The target is the transposon-transfer assisting protein from Bacillota, or possibly one domain of it.

Target sequence: MMEFTHDEKILILIYQTGTRKDLIETLEQMKAQLDYDETELKEMSESLLLKLNRMSDKEFDGLCFYPDI

Starting binder sequence: DEDEADKAIEKFLRKMEKAIEKIAEAVEESKDFDDARKKLKILIRIREYIEKLLEKLKNGEDREEAMRRIKVLTKLFKRDYKTVKKMLKESQ

In silico complex, binder last:
């Protein structure tokens, strides 16, 4: 089971609109728009993207996140 | 003062709602911009999460963490809002 930080779970819940590939594409677009001094968001996004790229579509579709904060 | 911080967040939520309404009107008129509709959905979700976190603040649950998350979400909202505005303007 892939482990996600709480911040990474928030990013998934906000940006997920469909498939794993859709989420990766959306996160890459958001990351590309970050200013150079937004290092916290860049690090969060890069960490999440690495995990998403390593998992299969089947593993992604099996994720269950609660709309709990 | 905690009450003042909560009221400031409530005011910001209302400003976000108005910003979302303006984007929604522009996206509705366009109909050809699937990516803009995705970004609108994202903006709505960010506002909803901040609203849920405000309830945690009012209940006194994990206040320090809830405030940290609201700050992160606020940055995301401002970034994504800027992106969708630029997208809609360039489609004119």

Every structure and binding effect described here is computed, and none has been measured.

K86, on the binder's third helix, makes no lasting contact with the target. Would passing over K86E mean missing a better binder? No, it is predicted to bind about the same. Glutamate makes no contact either, which probably explains why reversing the charge matters so little. The starting design remains the parent, the best so far.

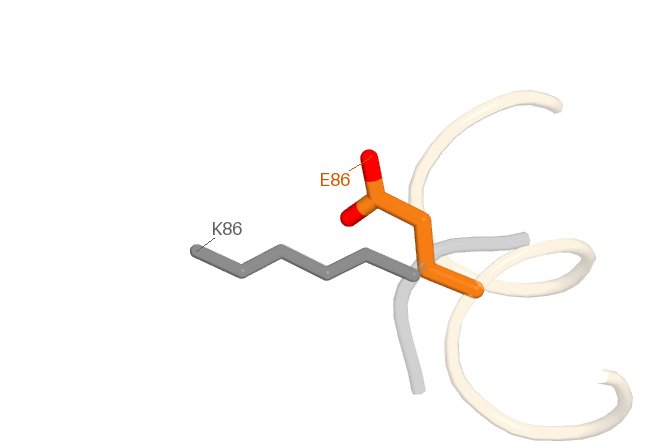
K86E, with no target residue near enough to draw; close-ups show old side chains in gray, new ones in orange and target residues in blue. Only one of the repeated predictions is pictured each time, with dashes for its possible hydrogen bonds; the text goes by what most predictions agree on, which may be fewer bonds.

The binder's R45, on helix 2, rests against target I14 and hydrogen-bonds to the backbone of target I14 and Q16. Does R45N qualify as an improvement? It does; predicted binding rises sharply. Asparagine keeps both interactions with I14 and gives up the bond to Q16. Binder K41 and I42 now meet target T17, and binder R69 pairs with target D7. A shorter polar side chain may let the helix settle while still satisfying the backbone. This design becomes the parent.

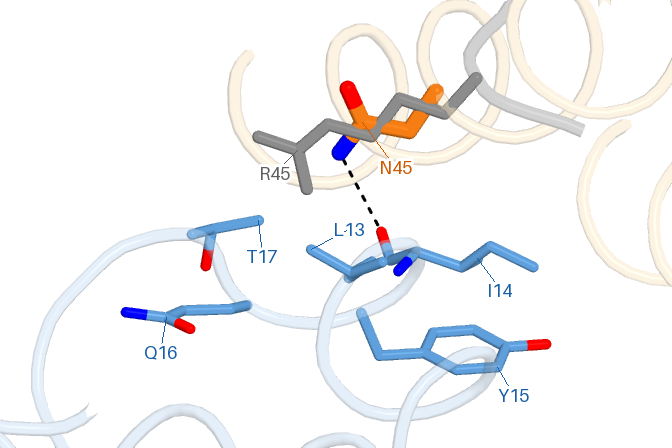
R45N beside target L13, I14, Y15, Q16 and T17.

On helix 2, K39 hydrogen-bonds to target Q29, and K41 leans on target T17. Does K39N/K41E weaken or strengthen binding? It weakens it greatly, by prediction. N39 loses Q29, and although E41 still touches T17, binder K38 and I42 no longer do. Removing positive charge may also be costly against an acidic target, but we cannot divide the blame between the replacements.

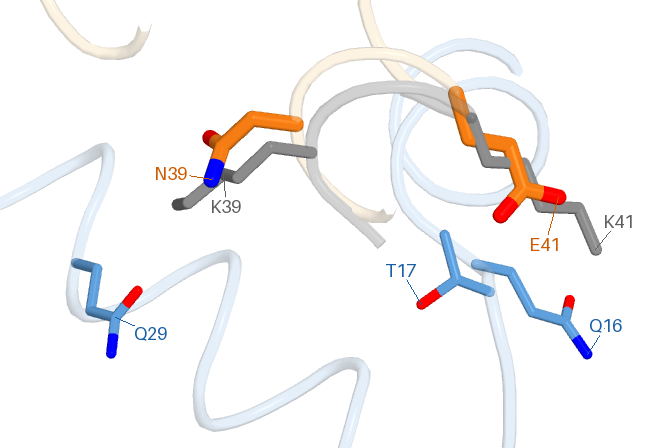
K39N/K41E with target Q16, T17 and Q29.

K56, late in helix 2, lies against the target's last residue, I69, and hydrogen-bonds to its backbone. Does K56R lose or gain affinity relative to the parent? It loses predicted affinity. Arginine keeps the charge and the packing but not the hydrogen bond, perhaps because its broader tip fits the chain end less well.

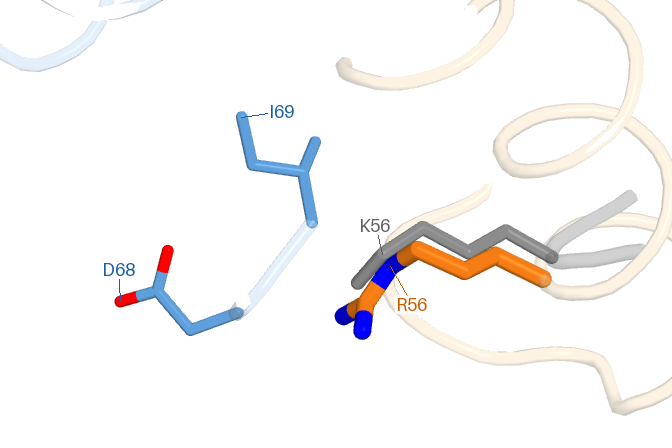
K56R near target D68 and I69.

On helix 3, R79 lies along target Q33 and forms a salt bridge with target E38, while D80 hydrogen-bonds to target Y15. Would R79S/D80S bind more weakly or more strongly? Far more weakly, the prediction says. The serines only graze Q33 and Y15. They seem too short to make either polar link, though the pair cannot tell us which loss matters more.

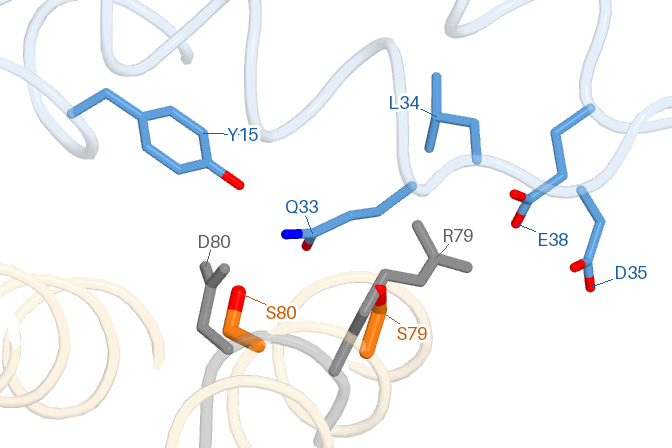
R79S/D80S facing target Y15, Q33, L34, D35 and E38.

Return to binder K41, against target T17. Would leaving out K41H cost us a better binder? No, computed binding declines steeply. Histidine makes no stable contact, binder I42 loses T17, and binder L73 loses target I14. The rigid ring may suit this spot poorly and disturb how both helices sit.

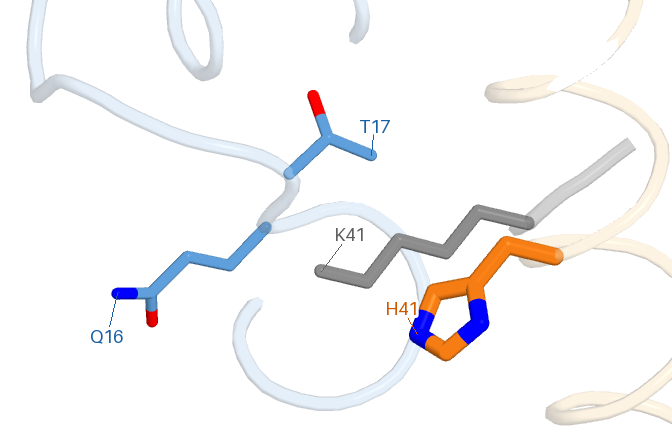
K41H beside target Q16 and T17.

Now take binder R79 alone, with its contacts to target Q33 and E38. Does R79A count as an improvement? It does not; predicted binding goes down. Alanine still touches Q33 but cannot pair with E38, and binder K41 and I42 slip off target T17. The charge pair probably helps hold the binder in place.

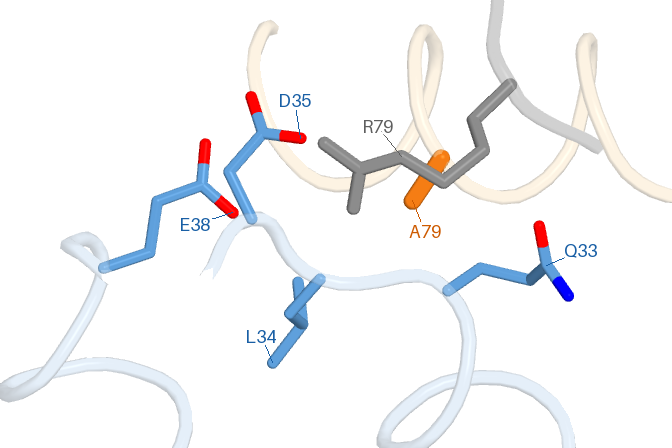
R79A with target Q33, L34, D35 and E38.

Does R79I, replacing that same partner of target Q33 and E38, strengthen or weaken binding? It weakens it in the model. Isoleucine merely brushes target Q33, L34 and E38. Serine, alanine and isoleucine all lack the reach and charge for the salt bridge, so nonpolar bulk seems no substitute.

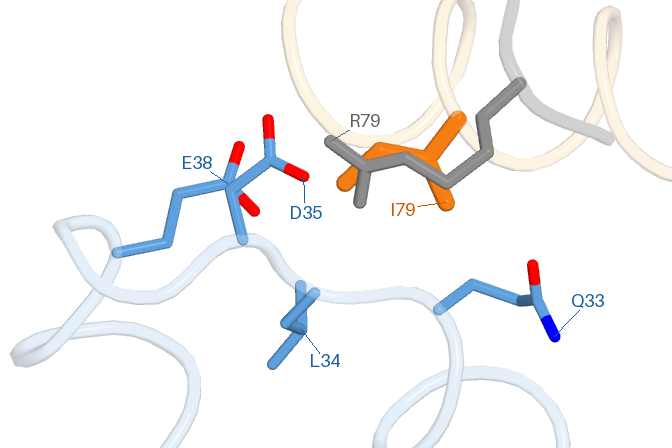
R79I with target Q33, L34, D35 and E38.

I42, on helix 2, nestles against target Y15 and T17. Does I42M gain or lose affinity? It is predicted to lose a great deal. The complex cannot be modelled with confidence, so there are no new contacts to read. Possibly the site needs a compact, branched side chain more than a long, flexible one.

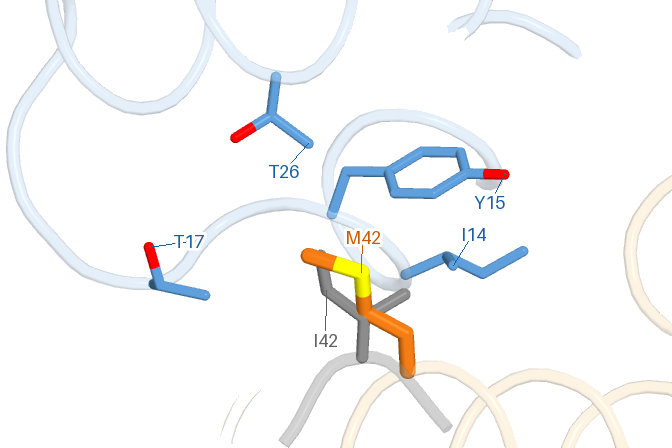
I42M among target I14, Y15, T17 and T26.

R68, on helix 3, forms a salt bridge with target D7. Would R68A bind more strongly than the parent, or more weakly? Probably neither; the predictions are roughly equal. Alanine loses the bridge, but binder R69 also pairs with D7, and binder E65 no longer sits near that like charge. Either could cushion the loss. The parent still carries only R45N.

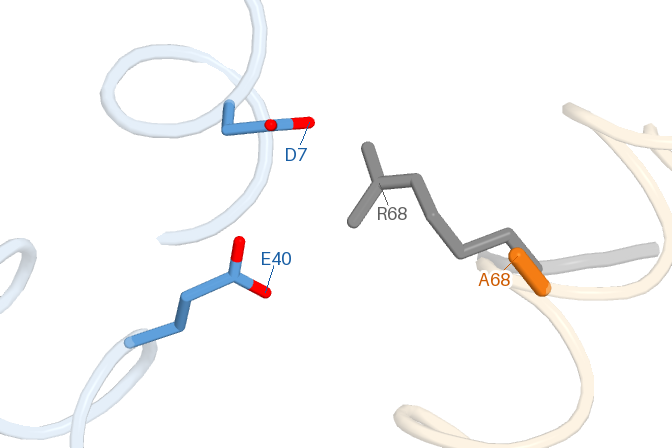
R68A near target D7 and E40.

Also on helix 3, I70 has no lasting target contact, and V72 only skims target L41. Would skipping I70V/V72L mean missing a better binder? Yes, it is predicted to bind better. V70 remains out of contact, while L72 packs against L41, and binder L76 adds contacts with target Y15 and L41. Leucine plausibly fills a nonpolar gap, though neither replacement is tried alone. Binder K56 loses target I69, so that contact appears dispensable here. Both replacements join R45N in the new parent.

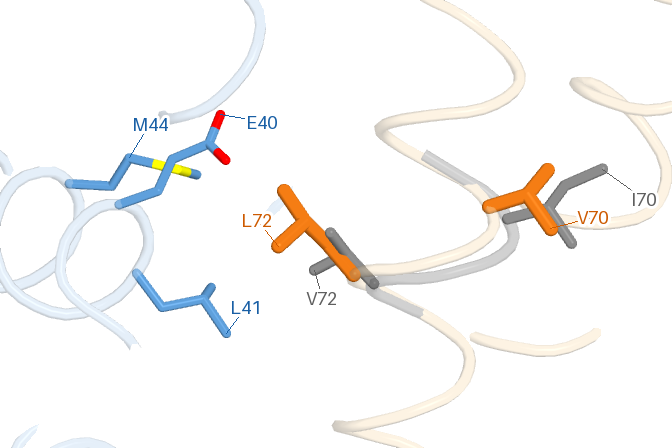
I70V/V72L with target E40, L41 and M44.

Binder K41 touches target T17, and K75, on helix 3, just reaches target E38. Does K41T/K75R earn a place as an improvement? It does not; predicted binding is flat. Threonine keeps the T17 contact, and arginine forms salt bridges with target D35 and E38. The contacts do not explain the lack of gain, and the two replacements might offset each other. The parent stays.

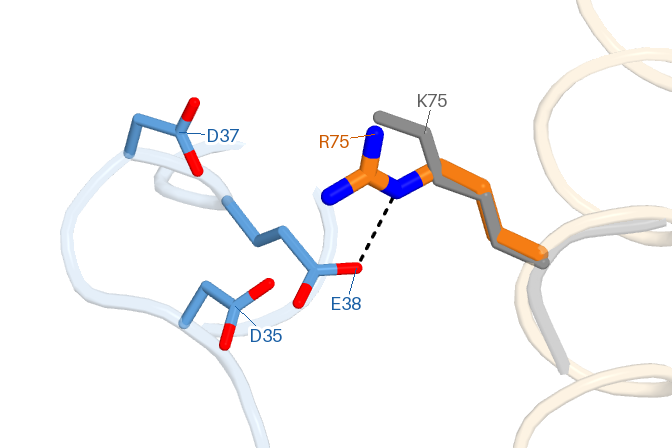
K75R facing target D35, D37 and E38.

In this parent, K39 grazes target Q29, while N45 touches target I14 and hydrogen-bonds to its backbone. Does K39D/N45L weaken or strengthen binding? It weakens predicted binding severely. D39 makes no contact, and leucine still touches I14 but has no polar group to bond with it. Binder K38 also loses its salt bridge to target D22. The missing hydrogen bond is a likely cause, though the new negative charge may contribute.

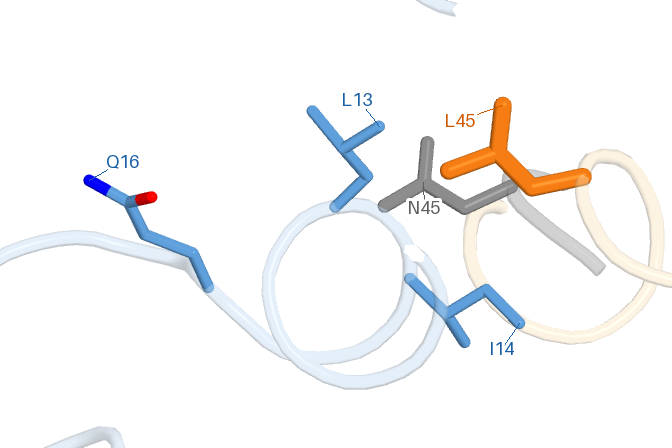
N45L beside target L13, I14 and Q16.

K38, on helix 2, touches target T17 and pairs with target D22; L76, on helix 3, sits among target Y15, M30 and L41. Does K38E/L76K lose or gain affinity? It loses heavily in the calculation, and no reliable binding arrangement emerges. Glutamate would face a like charge, and lysine would bring a charge into a nonpolar patch. Either could be enough.

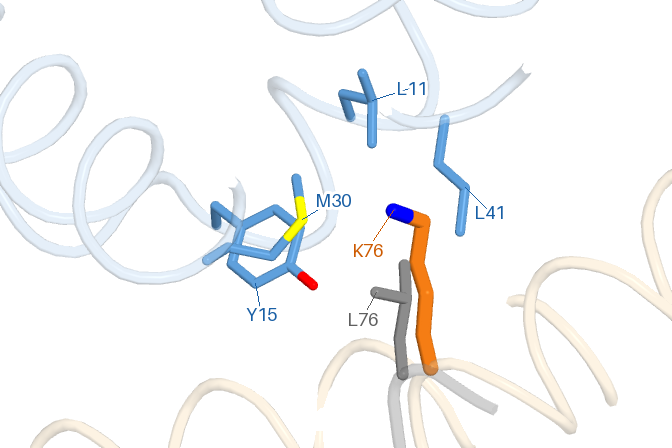
L76K among target L11, Y15, M30 and L41.

On helix 3, R69 touches target H6 and I10, hydrogen-bonds to H6 and pairs with target D7, while L73 rests on target I14. Would R69K/L73I bind more weakly or more strongly? More weakly, the model suggests. I73 still meets I14, but K69 retains only I10. Arginine's forked tip can engage two polar partners at once, which may be what lysine misses, although L73I could share the cost.

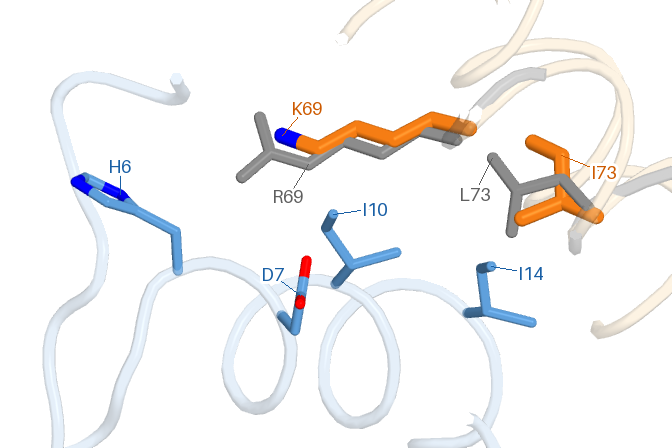
R69K/L73I with target H6, D7, I10 and I14.

Consider binder N45 by itself, bonded to the backbone of target I14. Would setting N45V aside lose us a better binder? No, predicted binding falls a long way. Like leucine, valine touches I14 without the hydrogen bond, and again binder K38 loses target D22 and binder K41 loses target T17. With arginine also faring worse than asparagine, the position appears to need a side chain both short and polar.

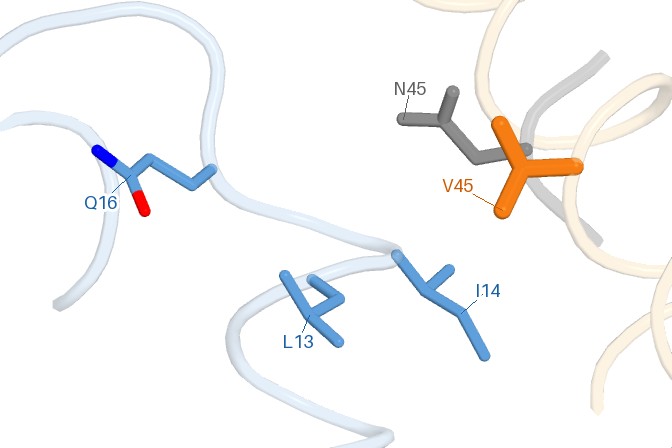
N45V beside target L13, I14 and Q16.

On helix 3, E65 lies near the like charge of target D7, and L72 sits against target L41. Does E65H/L72F qualify as an improvement? It does not; predicted binding drops sharply. H65 makes no steady contact, and F72 reaches target L11, L41 and M44. Losing a repulsion and adding contacts does not explain the drop. The ring may be too bulky, but the histidine could also be responsible.

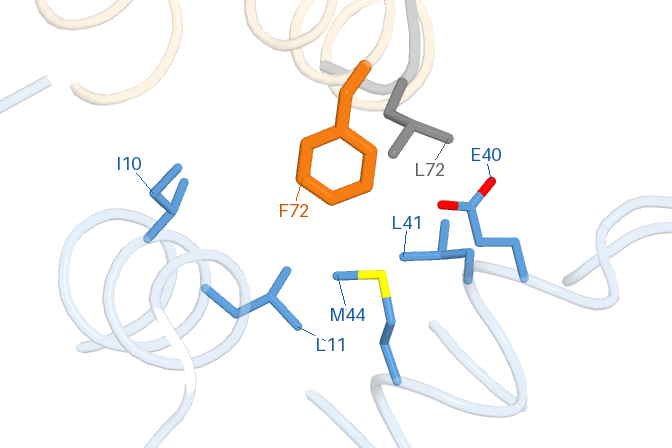
L72F among target I10, L11, E40, L41 and M44.

The best design overall is R45N/I70V/V72L, with a confidently modelled interface and far better predicted binding than the start.

Final binder sequence: DEDEADKAIEKFLRKMEKAIEKIAEAVEESKDFDDARKKLKILINIREYIEKLLEKLKNGEDREEAMRRVKLLTKLFKRDYKTVKKMLKESQ

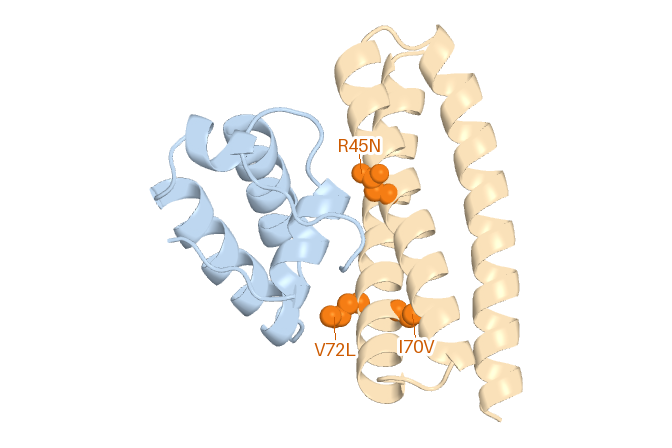
The final complex, with the target in pale blue, the binder in pale orange and side chains that differ from the start as orange spheres.

So what does this target want from a binder? The predictions favor two helices covering its nonpolar surface with closely fitted side chains: I42 on target Y15 and T17, I46 and L73 on target I14, Y49 on target I10, L13 and I69, and leucines at 72 and 76 on the patch around target L41. The clearest preference is for a short hydrogen-bonding residue, asparagine, at binder position 45, facing the backbone of target I14.

Around that core, they favor arginine at 79 for target E38 and lysine, or perhaps threonine, at 41 for target T17. Paired replacements suggest, less firmly, keeping K38 for target D22, R69 for target H6 and D7, and D80 for target Y15. Binder positions 68 and 86 tolerate the replacements tried.

The predictions argue against nonpolar residues at 45, methionine at 42, histidine at 41, arginine at 56 and uncharged residues at 79. More tentatively, they discourage acidic residues at 38, 39 and 41, a charge at 76 and an aromatic ring at 72.